Nanobody variants against a MarR family regulator

The target is a DNA-binding MarR family transcriptional regulator from Burkholderiales: MQDRIERMKAEWAREYPELDSDVMATVGALLEAGQLLEKQRLIPFAAKFGLQKGEFDVLASLRRAGAPYELTPTNLYEAMLLTSSAMTSRLDRLERAGLVERRPDPADRRGVRVRLTAKGLDLINEILPKHVANEQDALARLDVAERKELDRLLGKLIQGLAPSREP

The binder starts as this nanobody, numbered sequentially along its chain: ELQLVESGGGLVQAGGSLTVSCAASGFTFSSSMGHWSRQAPGKERELVATILKSGFTAYADTVKGRFTISRDNAKNTLYLQMNSLKPEDTAMYYCAREKPNKPFEYYWGQGTQVTVSG

The two are predicted to dock like this:
Amino acid sequence: MQDRIERMKAEWAREYPELDSDVMATVGALLEAGQLLEKQRLIPFAAKFGLQKGEFDVLASLRRAGAPYELTPTNLYEAMLLTSSAMTSRLDRLERAGLVERRPDPADRRGVRVRLTAKGLDLINEILPKHVANEQDALARLDVAERKELDRLLGKLIQGLAPSREP
Amino acid sequence: ELQLVESGGGLVQAGGSLTVSCAASGFTFSSSMGHWSRQAPGKERELVATILKSGFTAYADTVKGRFTISRDNAKNTLYLQMNSLKPEDTAMYYCAREKPNKPFEYYWGQGTQVTVSG
């Protein structure tokens, strides 16, 4: 349902007709689609297993790193584009649940290393296929060709928005 | 042929305890996830507890600390032990198995009524 965005577009066309309300609607739709995916699918999925979405993301990042399923905080922050305070809270809860362990980094006395426990590994291995099924179902209104075109368009957008790099 | 048969519901006083059970056929709880859900009159069904193949358990906030999900693999039976029951726990309780590749769709049993008075 795009009623909120259509209403916003009509309001701008009335109050400031010279604005490109089409571009405002496109940006609004992109943001709304992301928020709906998160609120309606990703957050409720993680909650089935007693996890916040951010906690699921930590477990997934550690699993993706390969054996021994360990990352430094720098790697986790970069992988997840998160602030350090948000990450600390997630790690505290995951450690209390027995899903990860934090260890002092012997090479950096202020740092920690984070790894999956056996319990954490078993959990993420079991729920990852279901997570993928949830994402597949969330995109089910788009056929294969439409998903590929969406991938292409999102790739162009991300590339244009990404911070520039200089040689 | 998949079947889920709940039993053990009844009337119980507030603060009391009750265990409901679910016998399954056509699949095994040892090789799949098991779920308990409940539906109070006029409310949507609510996922109450989950048990994974690995034995990991998770609970809705409204029942955490009071309810315990478990299974007996030899009997292919799922259990929900409910302690410190409240009138708000009054509902039809359903054993459930998630449909393959449909993360919010379930096969349900017929349900067993739990009524908490007082």
């Amino acid at each position: 349902m795009q009623d909120r965005i259509e209403r916003m577009k009509a309001e701008w066309a009335r109050e400031y007709p010279e604005l490109d309300s089409d571009v405002m609607a496109t940006v609004g739709a992109l943001l709304e689609a992301g928020q709906l995916l998160e609120k309606q699918r990703l957050i409720p999925f993680a909650a089935k297993f007693g996890l916040q979405k951010g906690e699921f993301d930590v477990l997934a990042s550690l699993r993706r790193a390969g054996a021994p399923y360990e990352l430094t905080p720098t790697n986790l922050y970069e992988a997840m584009l998160l602030t350090s305070s948000a990450m600390t809270s997630r790690l505290d809860r995951l450690e209390r649940a027995g899903l990860v362990e934090r260890r002092p980094d012997p090479a950096d006395r202020r740092g920690v290393r984070v790894r999956l426990t056996a319990k954490g590994l078993d959990l993420i291995n079991e729920i990852l296929p279901k997570h993928v099924a949830n994402e597949q179902d969330a995109l089910a209104r788009l056929d294969v060709a439409e998903r590929k075109e969406l991938d292409r368009l999102l790739g162009k957008l991300i590339q244009g928005l990404a911070p520039s790099r200089e040689p | 042929e998949l079947q889920l048969v709940e039993s053990g519901g009844g009337l119980v006083q507030a603060g009391g305890s009750l265990t409901v059970s679910c016998a399954a056929s056509g699949f095994t709880f040892s090789s799949s996830m098991g779920h308990w859900s409940r539906q109070a009159p006029g409310k949507e069904r609510e996922l109450v507890a989950t048990i994974l193949k690995s034995g990991f358990t998770a609970y809705a906030d409204t029942v955490k600390g009071r309810f315990t999900i478990s299974r007996d693999n030899a009997k292919n039976t799922l259990y929900l032990q409910m302690n410190s029951l409240k009138p708000e726990d009054t509902a039809m309780y359903y054993c459930a198995r998630e449909k393959p590749n449909k993360p919010f769709e379930y096969y349900w049993g017929q349900g067993t009524q739990v009524t908490v008075s007082g």

All structures and outcomes here are computed, so they reflect a model's prediction of binding and not a measurement.

What happens on changing the binder's tyrosine 106 to phenylalanine, at a CDR3 position that only grazes the target's Lys48? The variant ranks worse, and the starting design remains the parent sequence. The model cannot place this binder with confidence, so there are no new contacts to read. The missing hydroxyl may matter more than the faint contact suggests.

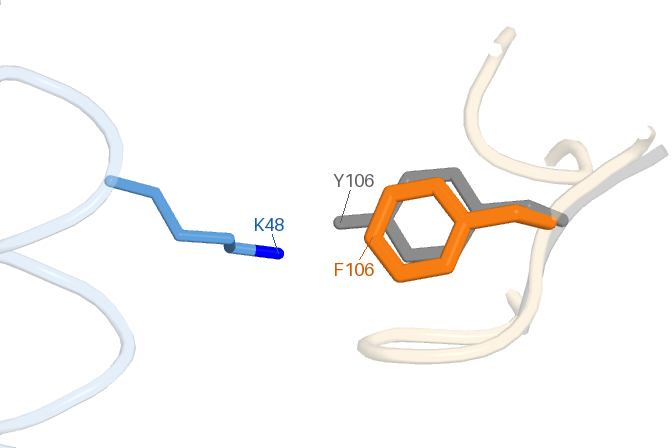
Tyrosine 106 (gray) to phenylalanine (orange), with the target's Lys48 in blue. Here and below, any dashes link polar atoms that lie close in one sampled model; only those that persist from model to model count as bonds in the text.

Asn101, also in CDR3, just brushes the target's Ala133. How does changing asparagine 101 to methionine fare? It ranks about the same and is not kept. Methionine does rest against Ala133, but a nonpolar contact with so small a side chain seems to add little.

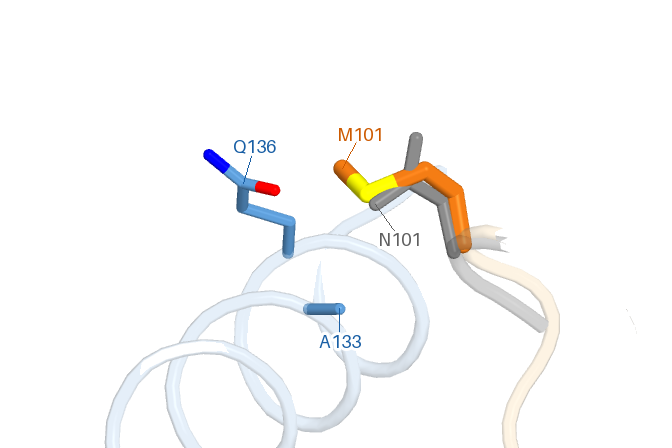
Asparagine 101 to methionine, near the target's Ala133 and Gln136.

In CDR2, Ala58 lies against the target's Phe49. What follows from changing alanine 58 to isoleucine? By the model, this variant is less likely to bind, and alanine stays. No reliable pose emerges. Although isoleucine suits an aromatic neighbour chemically, its branched side chain may need more room than this spot offers.

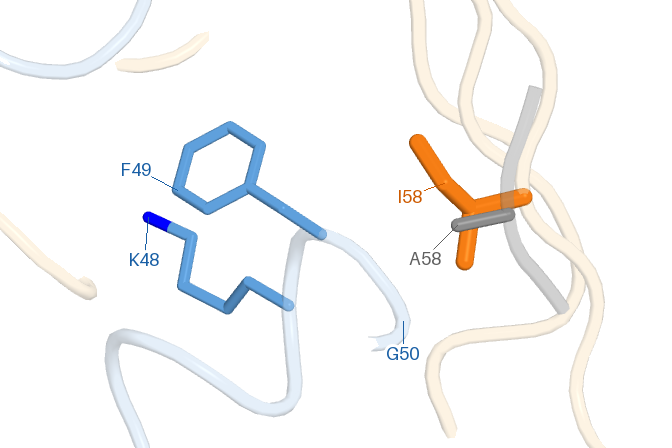
Alanine 58 to isoleucine, with the target's Lys48, Phe49 and Gly50.

Phe104 of CDR3 sits on a helical stretch of the target, touching Arg41, Pro44, Phe45 and Lys48. What is the effect of changing phenylalanine 104 to leucine? The variant ranks better and becomes the parent sequence. Leucine gives up Lys48 but holds the other contacts. Elsewhere, the binder's Glu98 now packs against the target's Lys130, and its Pro103 against the target's Phe45 and Ala133. A smaller hydrophobic side chain probably lets the rest of the loop settle closer.

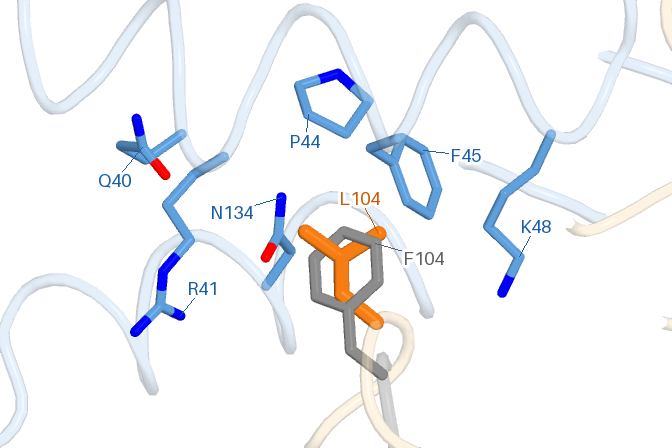
Phenylalanine 104 to leucine, among the target's Arg41, Pro44, Phe45 and Lys48.

Met33 in CDR1 touches the target's Phe49, Glu126 and Lys130. Where does changing methionine 33 to tryptophan leave the design? It is far more likely to bind, by the model, and the replacement is carried forward. Tryptophan keeps those partners, reaches the target's Phe45, Lys48 and Ile127, and forms a hydrogen bond to Glu126. The binder's His35 also gains a hydrogen bond to the target's Lys48. The indole appears well matched to this patch, with a broad face for the nonpolar groups and an NH for the acid.

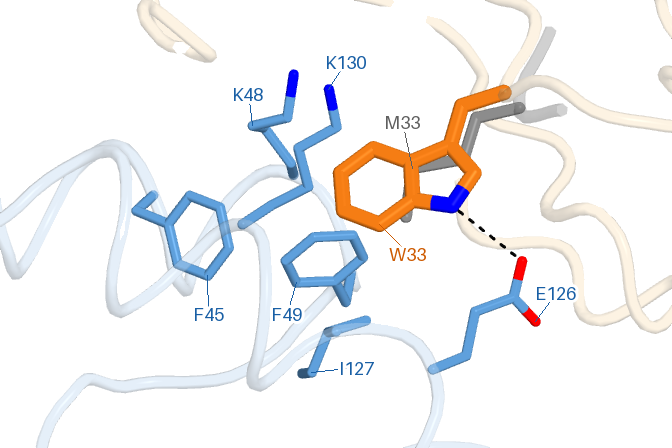
Methionine 33 to tryptophan, with the target's Phe45, Lys48, Phe49, Glu126, Ile127 and Lys130.

CDR3's Pro103 rests on the target's Phe45, Lys130, Ala133 and Asn134, while its backbone hydrogen bonds to Lys48. What comes of changing proline 103 to tyrosine? The result ranks worse, so proline is retained. Tyrosine preserves these contacts except the one with Asn134. The binder's Glu98 loses a salt bridge with the target's Lys130, which now lies near the like charge of the binder's Lys53. Those shifts, perhaps with the loss of proline's rigidity, seem to outweigh the easing of a repulsion between the binder's Glu105 and the target's Asp137.

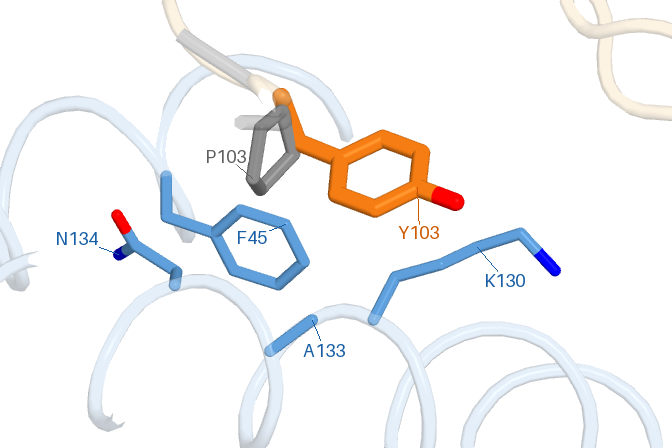
Proline 103 to tyrosine, beside the target's Phe45, Lys130, Ala133 and Asn134.

Does changing asparagine 101 to isoleucine matter, where the binder only skims the target's Ala133 and Asp137? The ranking hardly moves, and the parent sequence stands. Isoleucine touches the same residues just as lightly. The binder's Glu98 regains packing with the target's Lys130, and its Glu105 is no longer close to Asp137, but neither shift seems to count for much.

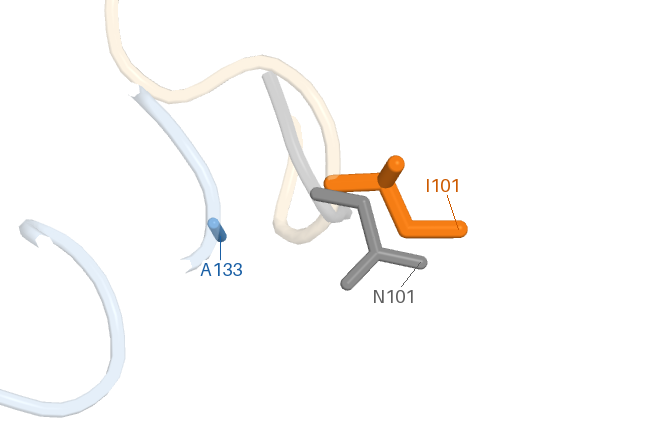
Asparagine 101 to isoleucine, near the target's Ala133.

The binder's Trp33 spans the target's Phe45, Lys48, Phe49, Glu126, Ile127 and Lys130, with a hydrogen bond to Glu126. How does the model judge tryptophan 33 to leucine? This variant ranks far worse and is dropped. Leucine reaches only Phe49 and Lys130 and cannot make the hydrogen bond. The binder's Leu104 picks up Lys130, but His35 loses its bond to the target, and Lys102 and Pro103 of CDR3 lose some packing. Hydrophobic character alone is apparently not enough here.

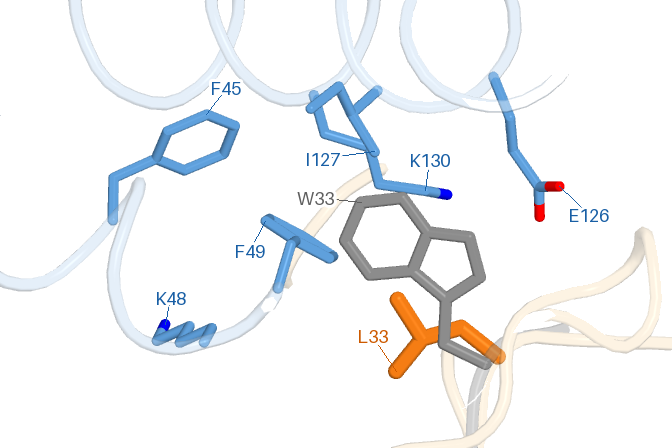
Tryptophan 33 to leucine, with the target's Phe45, Lys48, Phe49, Glu126, Ile127 and Lys130.

Lys99 in CDR3 has no lasting contact with the target. What does changing lysine 99 to tyrosine do? The variant is about as likely to bind, by the model, and lysine stays. Tyrosine finds no steady partner either, which probably explains the indifference. The binder's Pro103 and Leu104 lose contact with the target's Ala133 and Asn134, respectively, at no evident cost.

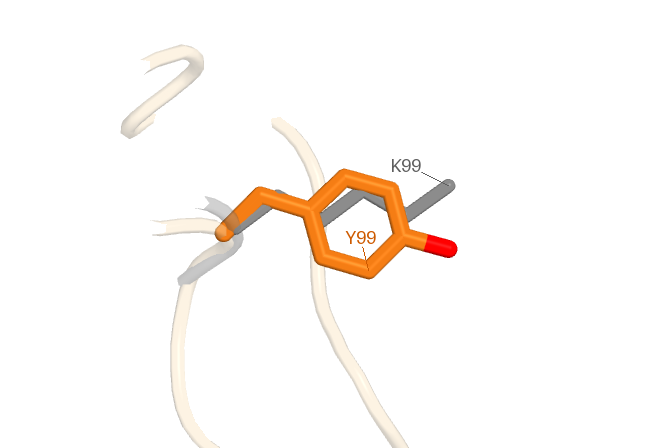
Lysine 99 to tyrosine, with no target residue near enough to be drawn.

In the current parent sequence, Glu98 of CDR3 forms a salt bridge with the target's Lys130. What results from changing glutamate 98 to aspartate? It ranks better, giving a new parent sequence. The salt bridge persists, while the binder's His35 loses its hydrogen bond to the target's Lys48 and its Pro103 leaves the target's Ala133. The contacts do not explain the gain, though a shorter acid might hold the same charge pair with less flexibility to give up.

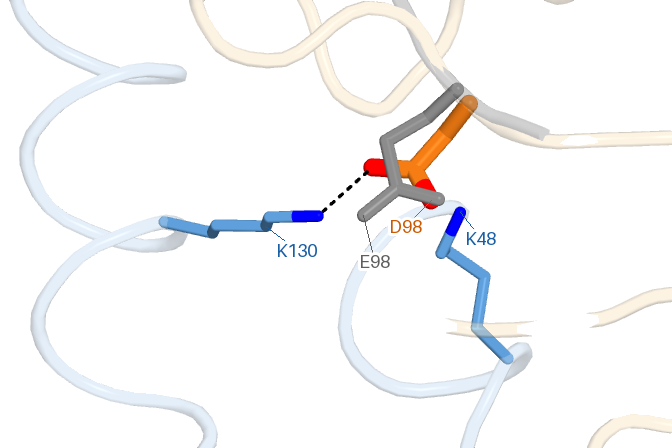
Glutamate 98 to aspartate, with the target's Lys48 and Lys130.

Phe56 of CDR2 leans on the target's Phe49, Lys119 and Leu123. How does phenylalanine 56 to tyrosine compare? The two rank about level, and phenylalanine remains. Tyrosine keeps the packing and adds a hydrogen bond to the backbone of Phe49. That bond may only repay the cost of taking the hydroxyl out of water.

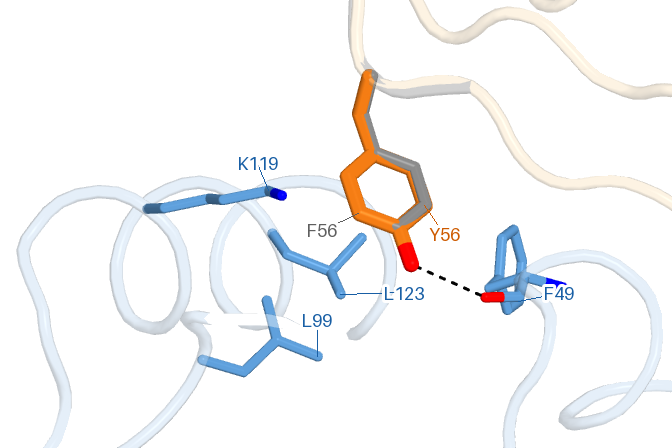
Phenylalanine 56 to tyrosine, among the target's Phe49, Leu99, Lys119 and Leu123.

What about glycine 34 to methionine, at a CDR1 position with no stable target contact? The ranking is essentially unchanged, and the replacement is left behind. The binder's Asp98 gains a salt bridge with the target's Lys48, but methionine itself does not engage the target, so its bulk is presumably accommodated away from the interface.

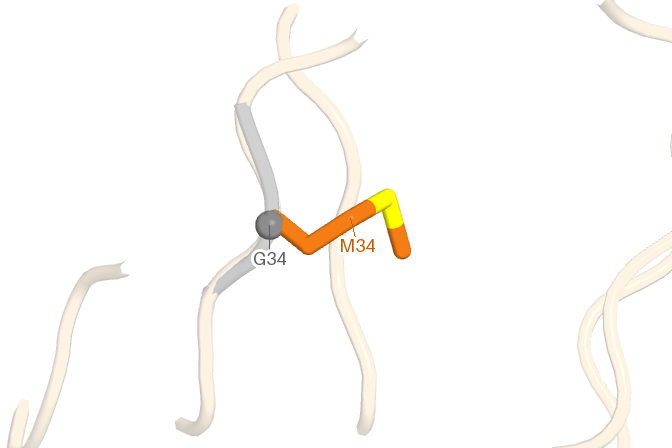
Glycine 34 to methionine, with no target residue close enough to show.

Leu52 in CDR2 contacts the target's Phe49 and Glu126. Which way, if any, does changing leucine 52 to threonine move the prediction? The variant is less likely to bind, by the model, so leucine is kept. Threonine touches both residues and even adds a hydrogen bond to Glu126. A plausible reading is that leucine's larger nonpolar surface beside Phe49 is worth more than another polar link to an acid that already has partners.

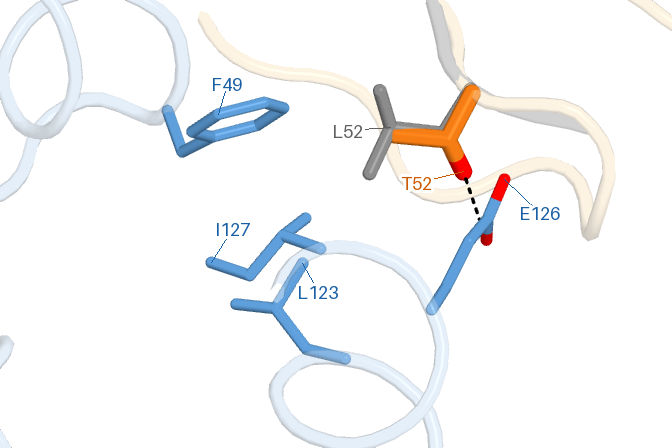
Leucine 52 to threonine, beside the target's Phe49, Leu123, Glu126 and Ile127.

The binder's Trp33 now covers the target's Phe45, Lys48, Phe49, Ile127 and Lys130 and hydrogen bonds to Glu126. What happens with tryptophan 33 to tyrosine? The design ranks far worse, and the parent sequence is unchanged. Tyrosine lies against Phe49, Glu126 and Lys130 and bonds to the backbone of Glu126, but misses Phe45, Lys48 and Ile127. Among other binder residues, Asp98 and Pro103 gain contacts, while Lys53 and Phe56 lose some packing and Tyr106 loses a hydrogen bond to the target's Lys48. An aromatic ring with a donor seems unable to stand in for the indole's particular shape.

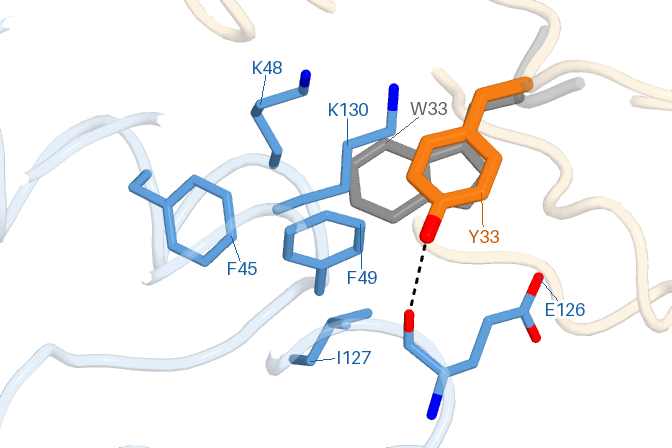
Tryptophan 33 to tyrosine, with the target's Phe45, Lys48, Phe49, Glu126, Ile127 and Lys130.

Starting from those same contacts, how does changing the binder's tryptophan 33 to methionine turn out, now that Asp98 is present? It ranks worse, and tryptophan stays. Methionine meets only the target's Phe49 and Lys130. The target's Lys48 trades its hydrogen bond with the binder's Tyr106 for a salt bridge with Asp98. Lost coverage is again the likely cause, although flexible methionine may adapt to the site more easily than leucine or tyrosine.

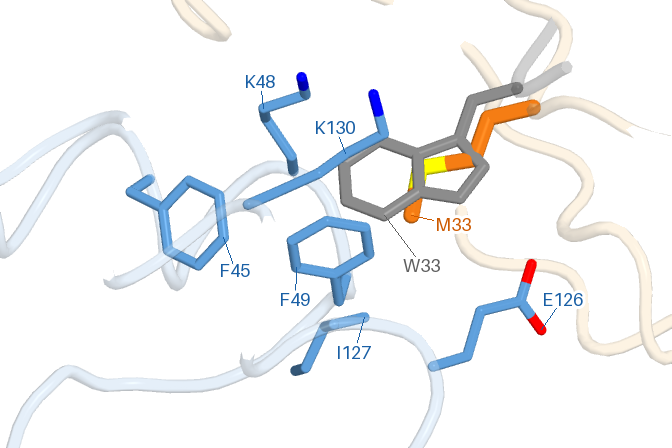
Tryptophan 33 to methionine, with the target's Phe45, Lys48, Phe49, Glu126, Ile127 and Lys130.

Leu104 in CDR3 nestles against the target's Arg41, Pro44, Phe45 and Asn134. What does the model make of leucine 104 to isoleucine? It finds the variant about equally likely to bind, and leucine is retained. Isoleucine loses only Asn134, and the binder's His35 regains its hydrogen bond to the target's Lys48. This site appears to accept either branching pattern in an aliphatic side chain of this size.

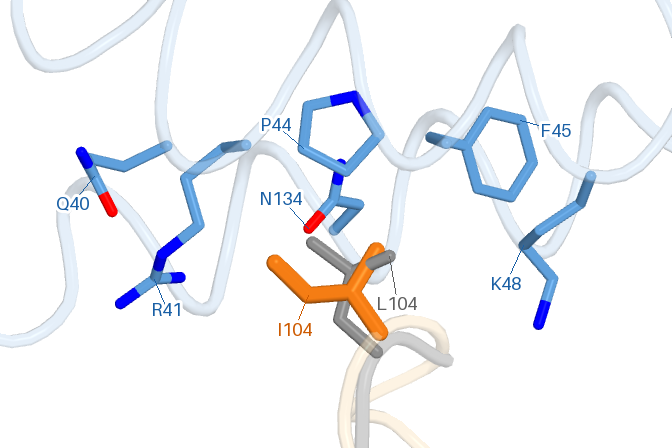
Leucine 104 to isoleucine, among the target's Arg41, Pro44, Phe45 and Asn134.

The binder's Asn101 still makes only glancing contact with the target's Ala133 and Asp137. What is the outcome of changing asparagine 101 to arginine? The variant ranks much like the parent sequence and is not adopted. Despite its positive charge, arginine forms no salt bridge with Asp137 and merely brushes the same residues. The position probably lies too near the rim for its chemistry to matter much.

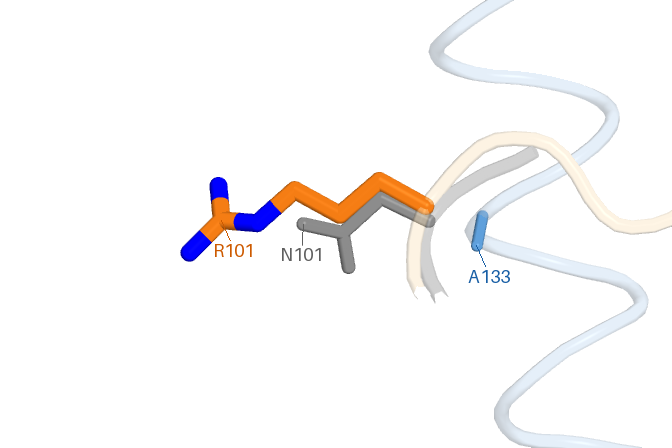
Asparagine 101 to arginine, near the target's Ala133.

The best design overall combines phenylalanine 104 to leucine, methionine 33 to tryptophan and glutamate 98 to aspartate. It ranks far better than the start, and its interface is predicted with confidence. Its sequence is: ELQLVESGGGLVQAGGSLTVSCAASGFTFSSSWGHWSRQAPGKERELVATILKSGFTAYADTVKGRFTISRDNAKNTLYLQMNSLKPEDTAMYYCARDKPNKPLEYYWGQGTQVTVSG

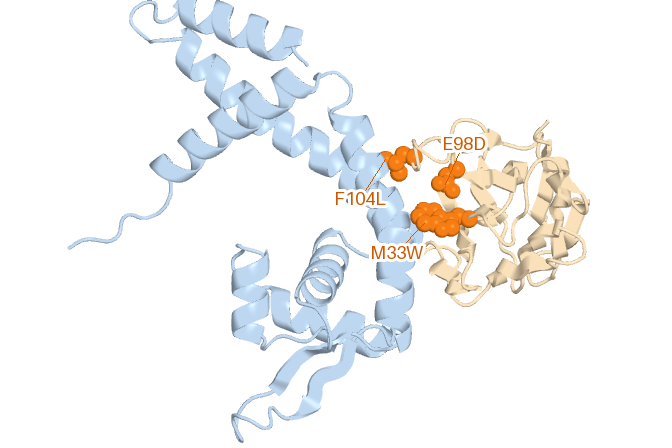
The final complex, with the target in pale blue, the binder in pale orange and the side chains that differ from the start as orange spheres.

Against this target, the predictions favor above all a tryptophan at binder position 33, covering the patch around the target's Phe45, Phe49 and Ile127 while bonding to Glu126. In CDR3 they favor aspartate at 98 opposite the target's Lys130, proline at 103, and leucine or isoleucine at 104. They also favor tyrosine at 106, which in the final design hydrogen bonds to the target's Lys48. In CDR2, the target's Phe49 is best met by leucine at 52, an aromatic ring at 56 and a small alanine at 58. The binder's Lys53 and Ser54 bond to the target's Glu126, and its Lys102 pairs with the target's Asp137, though no variant tests these residues.

The predictions argue against leucine, tyrosine or methionine at binder position 33, bulkier side chains at 58, 103 or 104, threonine at 52 and loss of the hydroxyl at 106. The replacements tried at 34, 99 and 101 make little difference, and an extra hydrogen bond does not by itself raise the predicted chance of binding.